# Substitutions in a nanobody against a DUF1292 domain-containing protein

The target is a DUF1292 domain-containing protein.

Target sequence: MTEGHLRILGFEKETDESDESNPFYYYILDVTPGLSFITQPSDEVENGEWTVEMFEVAEIKIKDFKELSTLLEILNKNKDE

Starting nanobody, numbered sequentially from its first residue: EVQLVESGGGLVQPGGSLRLSCAASGYTSGLILTGWYRQAPGKGREFVAAIFYRDREKYADSVKGRFTISRDNSKNTVYLQMNSLRAEDTAVYYCAASFFRSSGYDYWGQGTQVTVSS

A model of the two together, with the target as the first chain:
């Protein structure tokens, strides 16, 4: 999926400038406390194609915008608070 | 609270090697970045290396090819293998860690001295 897709889904950009000569950024989306999604760093993205994984559950990876959009709809519809 | 404890510093000759360790205790969830910084006398603190979530590595240009960062998740420990050491690598080395959604490093260790001298 693209950065445009990530923004449409409500992902927020986080920038790391720990190395000021080689900064990078990544995207994060919080669904509820303890359930969040994260992307790979920007310097590891190939051909503008972003992969989303579940934070601290790296086995859950999603590349397809429609799949992630559907999953987020389900999660948001069924979460308490 | 998270505590970071560095170890492995010392005196070494040019061309030598040292391995630094950064052990984290007290926390486990939410940490996204662990890195090494160094500060030589009279200078500002500079970035050395970092390991991002899922073992993605970043290095300062001055240490690429000589230093290697790694992580042992079973021990909550990050390592910095320093090879081909030079006099300019002499500094206090600090471990730092950043939490998810933090605007900077939330936790810093006490520092460990590395001295490269003939």
């Amino acid at each position: 999926m693209t950065e445009g897709h990530l923004r449409i889904l409500g992902f927020e950009k986080e920038t790391d400038e720990s190395d000021e000569s080689n900064p990078f950024y990544y995207y994060i989306l919080d669904v509820t406390p303890g359930l969040s999604f994260i992307t790979q760093p920007s310097d590891e993205v190939e051909n503008g194609e972003w992969t989303v994984e579940m934070f601290e559950v790296a086995e859950i990876k999603i590349k397809d915008f429609k799949e992630l959009s559907t999953l987020l709809e389900i999660l948001n519809k069924n979460k308490d608070e | 609270e998270v505590q970071l404890v560095e170890s492995g510093g010392g005196l070494v000759q040019p061309g030598g090697s040292l391995r630094l360790s950064c052990a984290a205790s007290g926390y486990t969830s939410g940490l996204i970045l662990t890195g090494w910084y160094r500060q030589a006398p009279g200078k500002g603190r500079e970035f050395v290396a970092a390991i991002f979530y899922r073992d993605r590595e970043k290095y300062a240009d001055s240490v690429k090819g000589r230093f290697t960062i790694s992580r042992d998740n079973s021990k909550n420990t990050v390592y910095l293998q320093m090879n081909s050491l030079r006099a300019e690598d002499t500094a206090v080395y600090y471990c730092a860690a950043s939490f998810f959604r933090s605007s900077g490093y939330d936790y810093w260790g006490q520092g460990t001295q590395v001295t490269v001298s003939s």

All structures and binding outcomes described here are computer estimates drawn from modelled interfaces, and none has been measured.

## 1. R56Y/K58R

This mutant changes two CDR2 residues of the starting nanobody, and R56Y/K58R is predicted to be beneficial for binding the target. The starting nanobody gives no dependable modelled complex, so there are no earlier contacts to compare. In the mutant, Tyr56 lies against the target's Gln40, Pro41 and Glu44. Arg58 forms a salt bridge with target Asp43, hydrogen-bonds to the backbone of Asn22 and rests on Phe24. A positive side chain probably suits this acidic patch, although Lys58 was already positive, and the pair cannot be separated. The double mutant becomes the reference.

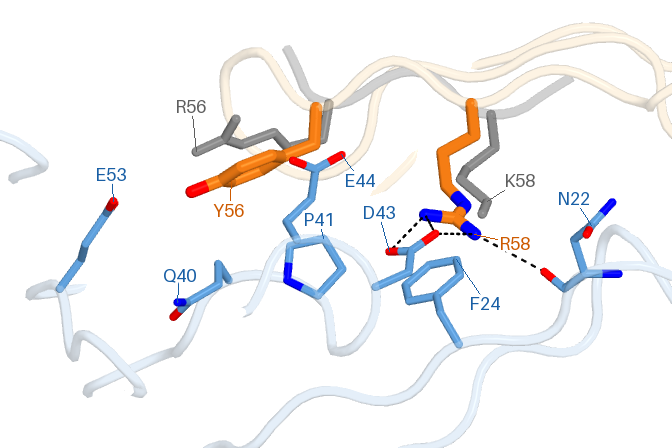
Close-up of R56Y/K58R, with the old side chains in gray, the new ones in orange and target residues including Asn22, Phe24, Gln40, Pro41 and Asp43 in blue. In every panel, a dashed line is a polar contact in that particular model; the discussion ignores those that don't recur across predictions.

## 2. F100L

F100L, in CDR3, is evaluated against the reference, and the computed call is neutral. Phe100 sits on the target's Ile28, Ser36 and Phe55. Leu100 keeps Ile28 and Phe55 but gives up Ser36. Elsewhere, binder Arg54 gains a salt bridge with target Glu53. A plausible reading is that this greasy spot accepts either hydrophobic side chain, since the two nonpolar contacts survive. The substitution is not carried forward, and the reference keeps Phe100.

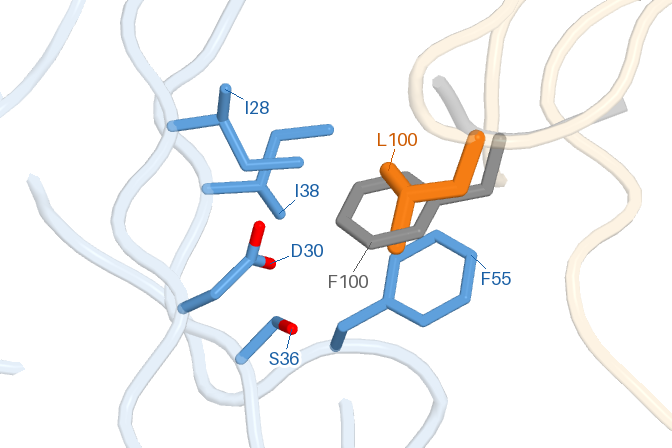
Close-up of F100L with target residues Ile28, Asp30, Ser36, Ile38 and Phe55.

## 3. G30W/F52L

The G30W/F52L mutant, with one change in CDR1 and one in CDR2, shows poorer predicted binding than the reference. In the reference, the backbone of Gly30 hydrogen-bonds to target Glu56, while Phe52 packs against Phe24, Tyr26 and Pro41. The mutant yields no trustworthy complex, so the fate of these contacts is unknown. Leu52 is still hydrophobic but lacks an aromatic ring, and Trp30 is far bulkier than glycine; either change could contribute, and the pair does not say which. The reference is unchanged.

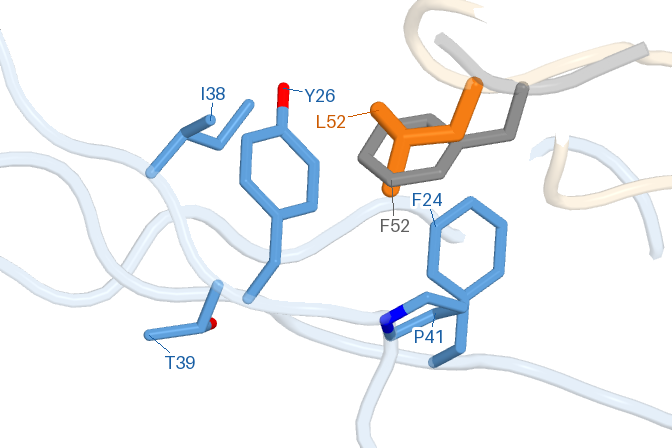
Close-up of F52L with target residues Phe24, Tyr26, Ile38, Thr39 and Pro41.

## 4. Y53E

Carrying Y53E in CDR2, the binder is predicted to bind about as well as the reference. Tyr53 packs on the target's Ile38 and Phe55 and hydrogen-bonds to the backbone of Met54 and Glu56. Glu53 on the binder retains the Phe55 contact and the hydrogen bond to the Glu56 backbone, but loses Ile38 and Met54. Binder Tyr56 meanwhile gains a hydrogen bond to the target's own Glu53. The retained and new polar contacts may offset the lost packing. The reference keeps Tyr53.

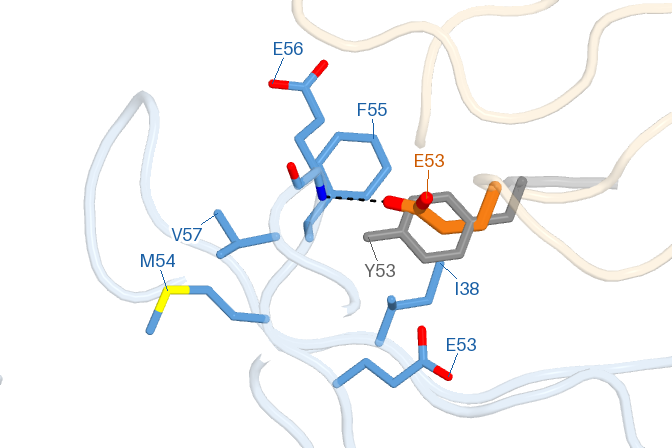
Close-up of Y53E with target residues Ile38, Glu53, Met54, Phe55, Glu56 and Val57.

## 5. L33S/F52P

L33S/F52P, a CDR1 and CDR2 pair, is predicted to be detrimental to binding relative to the reference. Leu33 makes only light contact with target Asp16 and Ser18, whereas Phe52 has its broad packing on Phe24, Tyr26 and Pro41. No reliable complex emerges for the mutant, so its new contacts cannot be described. Proline is much smaller than phenylalanine and has no aromatic ring, which may cost packing at position 52, but the contribution of Ser33 remains unresolved. Neither substitution is kept.

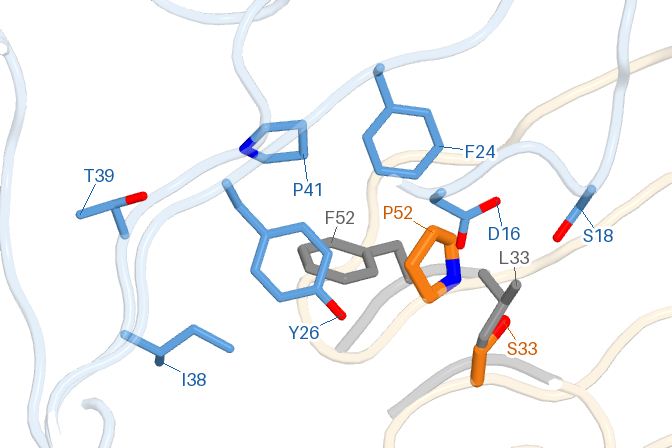
Close-up of L33S/F52P with target residues including Asp16, Ser18, Phe24, Tyr26 and Pro41.

## 6. I32V

I32V, a single CDR1 substitution, is evaluated for its effect on binding, and the predicted call is unfavorable. Ile32 packs against the target's Tyr26 and Ile38. Valine is also hydrophobic, only one carbon smaller, yet the modelled complex is no longer dependable. The shorter side chain may fill this nonpolar site less well, though without a usable structure the contacts cannot confirm it. The reference retains Ile32.

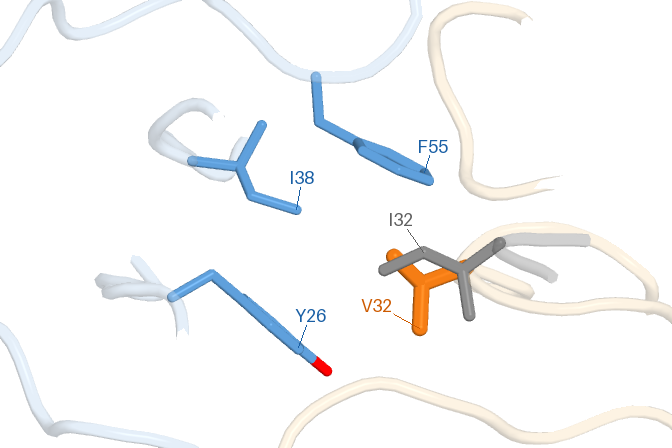
Close-up of I32V with target residues Tyr26, Ile38 and Phe55.

## 7. Y53H/R58Y

The Y53H/R58Y mutant, altered twice in CDR2, shows much poorer predicted binding than the reference. Tyr53 starts with its packing on target Ile38 and Phe55 and its hydrogen bonds to the backbone of Met54 and Glu56. Arg58 starts with the Asp43 salt bridge, the hydrogen bond to the Asn22 backbone and the Phe24 contact. The mutant has no credible modelled complex to show what replaces them. Tyr58 cannot supply arginine's positive charge beside Asp43, a likely cost, but His53 may contribute too. The reference stands.

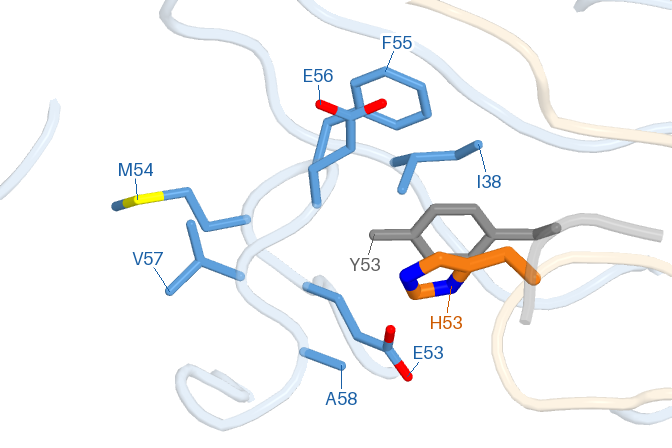
Close-up of Y53H, laid onto the earlier design's pose, with target residues including Ile38, Glu53, Met54, Phe55 and Glu56.

## 8. L33R

Carrying L33R in CDR1, the binder is predicted to bind far better than the reference. Leu33 only grazes target Asp16 and Ser18. Arg33 instead forms a salt bridge with Asp16 and a hydrogen bond to Tyr26, and binder Tyr53 gains a hydrogen bond to target Glu53. As this is a single substitution, the predicted gain belongs to it, and the opposite charges of Arg33 and Asp16 offer a sensible explanation. L33R is carried forward as part of the new reference.

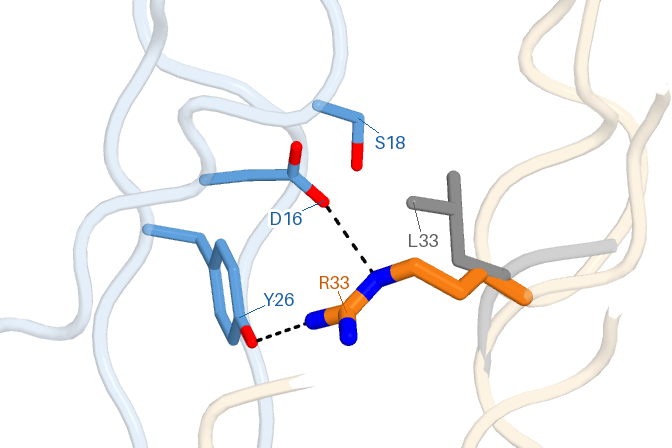
Close-up of L33R with target residues Asp16, Ser18 and Tyr26.

## 9. R54G/E57T

R54G/E57T, both in CDR2, is predicted to be detrimental to binding relative to the reference. Arg54 packs on target Ala58 but also lies near the like-charged Lys61; Gly54 has no lasting target contact. Position 57 has none before or after. Elsewhere, the hydrogen bonds from binder Tyr53 to target Glu53 and from binder Asp61 to target Asn22 disappear, while Arg58 gains a salt bridge with Glu44. The lost polar contacts may outweigh the new one, but the pair leaves the cause open. The reference keeps Arg54 and Glu57.

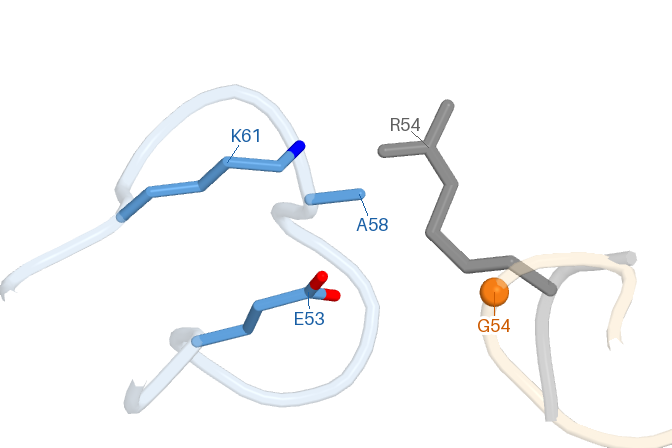
Close-up of R54G with target residues Glu53, Ala58 and Lys61.

## 10. Y53W

Y53W, again in CDR2, is evaluated alone against the reference, and the predicted call is favorable. Tyr53 packs on target Ile38 and Phe55 and hydrogen-bonds to Glu53 and to the Met54 backbone. Trp53 trades these for packing on Phe24, Tyr26, Ile38 and Pro41, plus a hydrogen bond to the Thr39 backbone. Around it, Phe52 exchanges Tyr26 and Pro41 for Asp16, Arg33 loses its Tyr26 hydrogen bond, and Arg58 gains a salt bridge with Glu44. The larger aromatic surface probably suits this mostly nonpolar patch. Trp53 enters the reference.

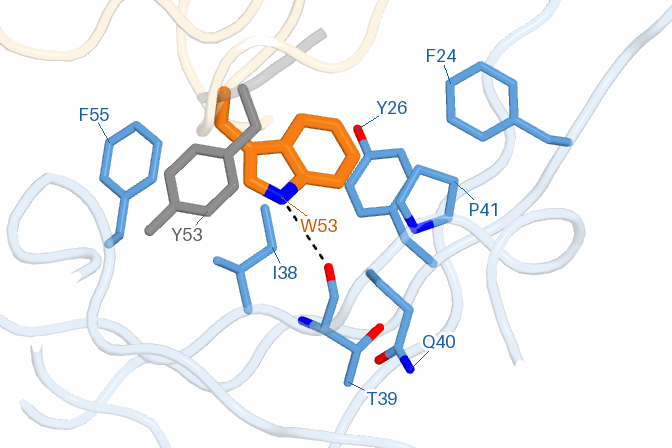
Close-up of Y53W with target residues including Phe24, Tyr26, Ile38, Thr39 and Pro41.

## 11. R54G/F100I

The R54G/F100I mutant, with substitutions in CDR2 and CDR3, shows better predicted binding than the reference. Arg54 packs on target Glu53 and Ala58 and forms a salt bridge with Glu53, with like-charged Lys61 nearby; Gly54 only brushes Glu53. Ile100 keeps Phe100's contacts with Ile28 and Phe55 but drops Ser36. Binder Ile32 gains packing on Ile38. Relief from the Lys61 repulsion might compensate for the lost salt bridge, but the contacts do not settle this or divide the credit. Both substitutions join the reference.

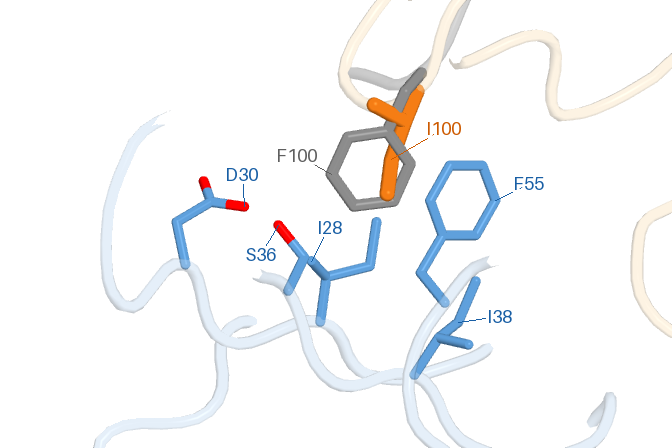
Close-up of F100I with target residues Ile28, Asp30, Ser36, Ile38 and Phe55.

## 12. E57T/S103G

Carrying E57T/S103G, in CDR2 and CDR3, the binder is predicted to bind much like the reference. Neither Glu57 nor Ser103 holds a lasting contact with the target, and neither do Thr57 and Gly103. The one recorded change lies elsewhere: Arg33 regains a hydrogen bond to target Tyr26. Positions away from the target can plausibly change with little direct effect, which fits the result. The reference keeps Glu57 and Ser103.

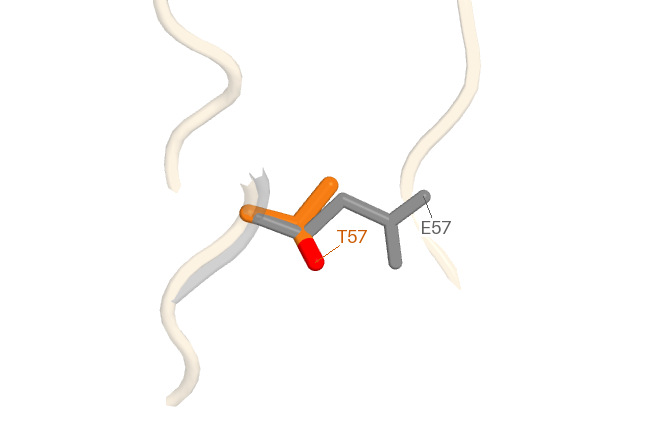
Close-up of E57T, with no target residue close enough to be drawn.

## 13. R33Y/F52Y

R33Y/F52Y, in CDR1 and CDR2, is predicted to be strongly detrimental to binding relative to the reference. Arg33 forms the salt bridge with target Asp16; Tyr33 merely skims Asp16 and Ser18. Tyr52 preserves Phe52's contacts with Asp16 and Phe24 and adds a hydrogen bond to Asp16. Binder Tyr56 also gains a hydrogen bond to target Glu53, while Arg58 loses its salt bridge with Glu44. Losing the positive charge at 33 is a likely contributor, though the two substitutions are not tested apart. The reference does not change.

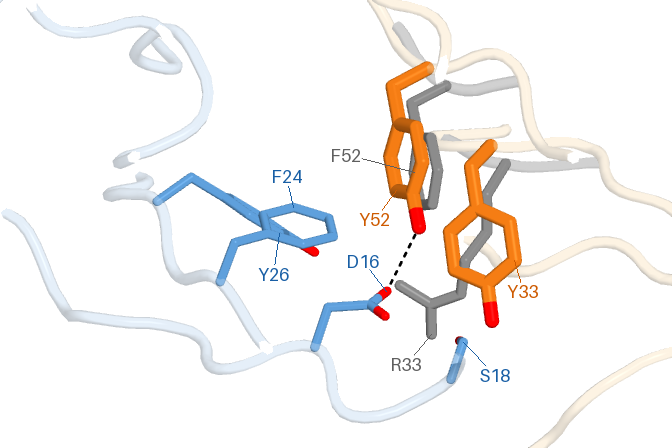
Close-up of R33Y/F52Y with target residues Asp16, Ser18, Phe24 and Tyr26.

## 14. I32Y/R58F

I32Y/R58F, in CDR1 and CDR2, is evaluated against the reference, and the predicted call is strongly unfavorable. Ile32 packs on target Tyr26, Ile38 and Phe55; Tyr32 keeps the first two. Arg58 has salt bridges with Asp43 and Glu44 and rests on Phe24, whereas Phe58 touches Pro41 and Asp43. Trp53 loses Phe24, and Tyr56 gains a hydrogen bond to target Glu53. An uncharged phenylalanine cannot replace arginine's salt bridges, a probable cost, but Tyr32 may add its own. The reference retains Ile32 and Arg58.

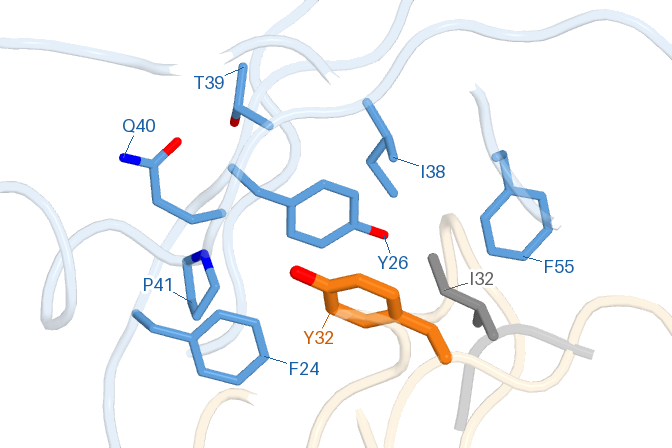
Close-up of I32Y with target residues including Phe24, Tyr26, Ile38, Pro41 and Phe55.

## 15. G54L/Y105R

The G54L/Y105R mutant, changed in CDR2 and CDR3, shows far poorer predicted binding than the reference. Leu54 gains packing on target Gln40 and Glu53, where Gly54 had only a slight touch. Tyr105, however, packs on and hydrogen-bonds to Ser18, and Arg105 has no lasting contact. Farther off, Ser29 loses its hydrogen bond to Glu56 and Ile32 its packing on Tyr26 and Ile38, while Arg33 now packs on Ser18. These losses plausibly outweigh the gains, without showing which substitution causes them. Both are left out of the reference.

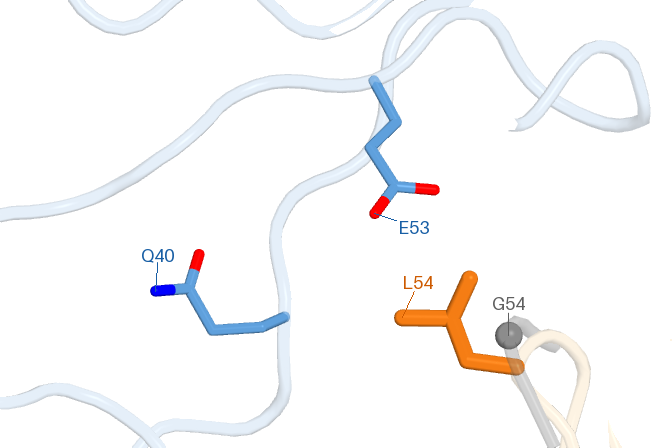
Close-up of G54L with target residues Gln40 and Glu53.

## 16. R58W

Carrying R58W in CDR2, the binder is predicted to bind far worse than the reference. Arg58's salt bridges with target Asp43 and Glu44 vanish. Trp58 keeps the Phe24 contact, adds Asn22 and hydrogen-bonds to Asp19. The binder also shifts on the target: Tyr37 loses its hydrogen bond to the Ser18 backbone, Phe47 leaves Ser18, and Phe52 swaps Asp16 for Tyr26 and Pro41. Trp53 gains a hydrogen bond to Glu53. This mutant isolates position 58, and the missing positive charge is the likeliest explanation. Arg58 stays in the reference.

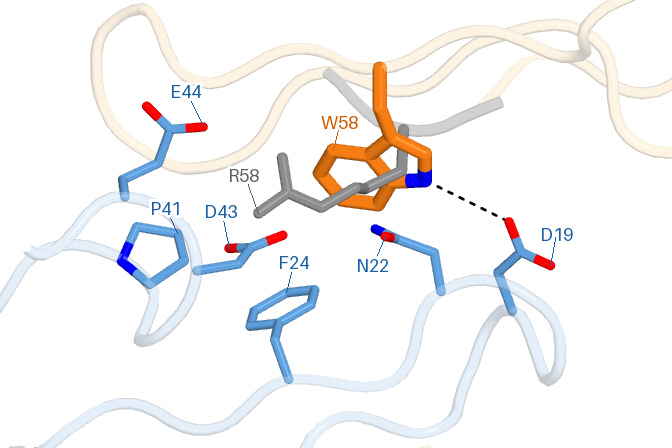
Close-up of R58W with target residues including Asp19, Asn22, Phe24, Asp43 and Glu44.

## 17. L31F/R33H

L31F/R33H, both in CDR1, is predicted to be strongly detrimental to binding relative to the reference. Phe31 has the same faint contact with target Phe55 and Glu56 as Leu31. Arg33's salt bridge with Asp16 becomes a hydrogen bond from His33. Histidine is usually mostly uncharged near neutral pH, so a weaker attraction to Asp16 is a reasonable inference, although Phe31 cannot be excluded as a contributor. The reference keeps Leu31 and Arg33.

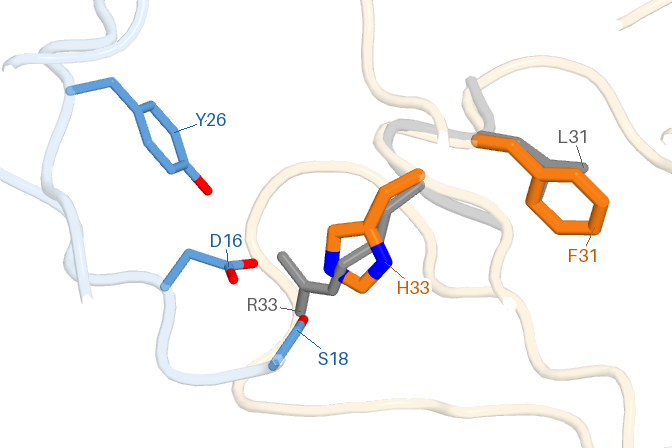
Close-up of L31F/R33H with target residues Asp16, Ser18 and Tyr26.

## The final design

The best design overall is the reference set by R54G/F100I. Relative to the starting nanobody it carries L33R, Y53W, R54G, R56Y, K58R and F100I, and it is predicted to bind far better, with a confidently modelled interface.

Final nanobody sequence: EVQLVESGGGLVQPGGSLRLSCAASGYTSGLIRTGWYRQAPGKGREFVAAIFWGDYERYADSVKGRFTISRDNSKNTVYLQMNSLRAEDTAVYYCAASFIRSSGYDYWGQGTQVTVSS

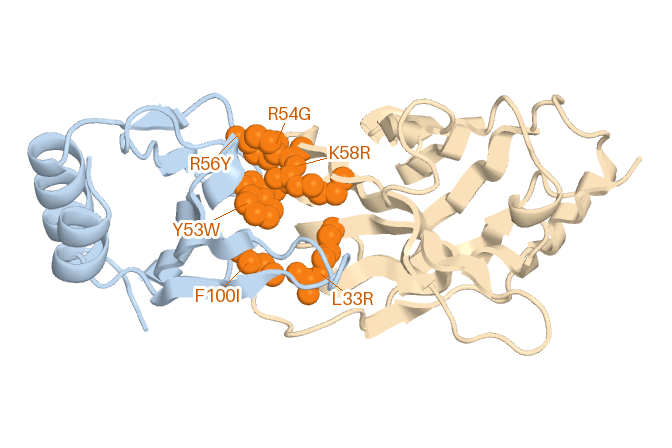
The whole final complex, with the target in pale blue, the binder in pale orange and the side chains that differ from the start as orange spheres.

## What this target wants from a binder

The predictions favor positive charge opposite the target's acidic residues. Arg33 faces Asp16, and its gain over leucine is isolated; tyrosine and histidine there appear only in pairs that fare far worse. Arg58 faces Asp43 and Glu44. Tryptophan alone is predicted to be much poorer, and tyrosine and phenylalanine also fail to help within pairs. Arg101, never varied, forms modelled salt bridges with Glu12, Glu14 and Asp30.

Between these charges, the predictions favor hydrophobic and aromatic side chains. Trp53 improves on tyrosine by itself, covering Phe24, Tyr26, Ile38 and Pro41. Ile32 seems sensitive to size, since even valine is predicted to be worse. Position 100 looks more tolerant: leucine matches phenylalanine, and isoleucine arrives in a favorable pair. Phe52 is best left alone for now, because leucine, proline and tyrosine there all occur in losing pairs, none of which isolates its effect.

Tyr56 and Tyr105 add contacts at the edges, with Tyr56 on Gln40, Pro41 and Glu44 and Tyr105 on Ser18, but neither has been tested singly. Glycine at 54 has mixed support, falling in one losing pair and one winning pair. Positions 57 and 103 make no lasting contact and offer little direct leverage. Above all, the predictions advise against giving up the positive charge at 33 or 58, even for a side chain that finds new contacts of its own.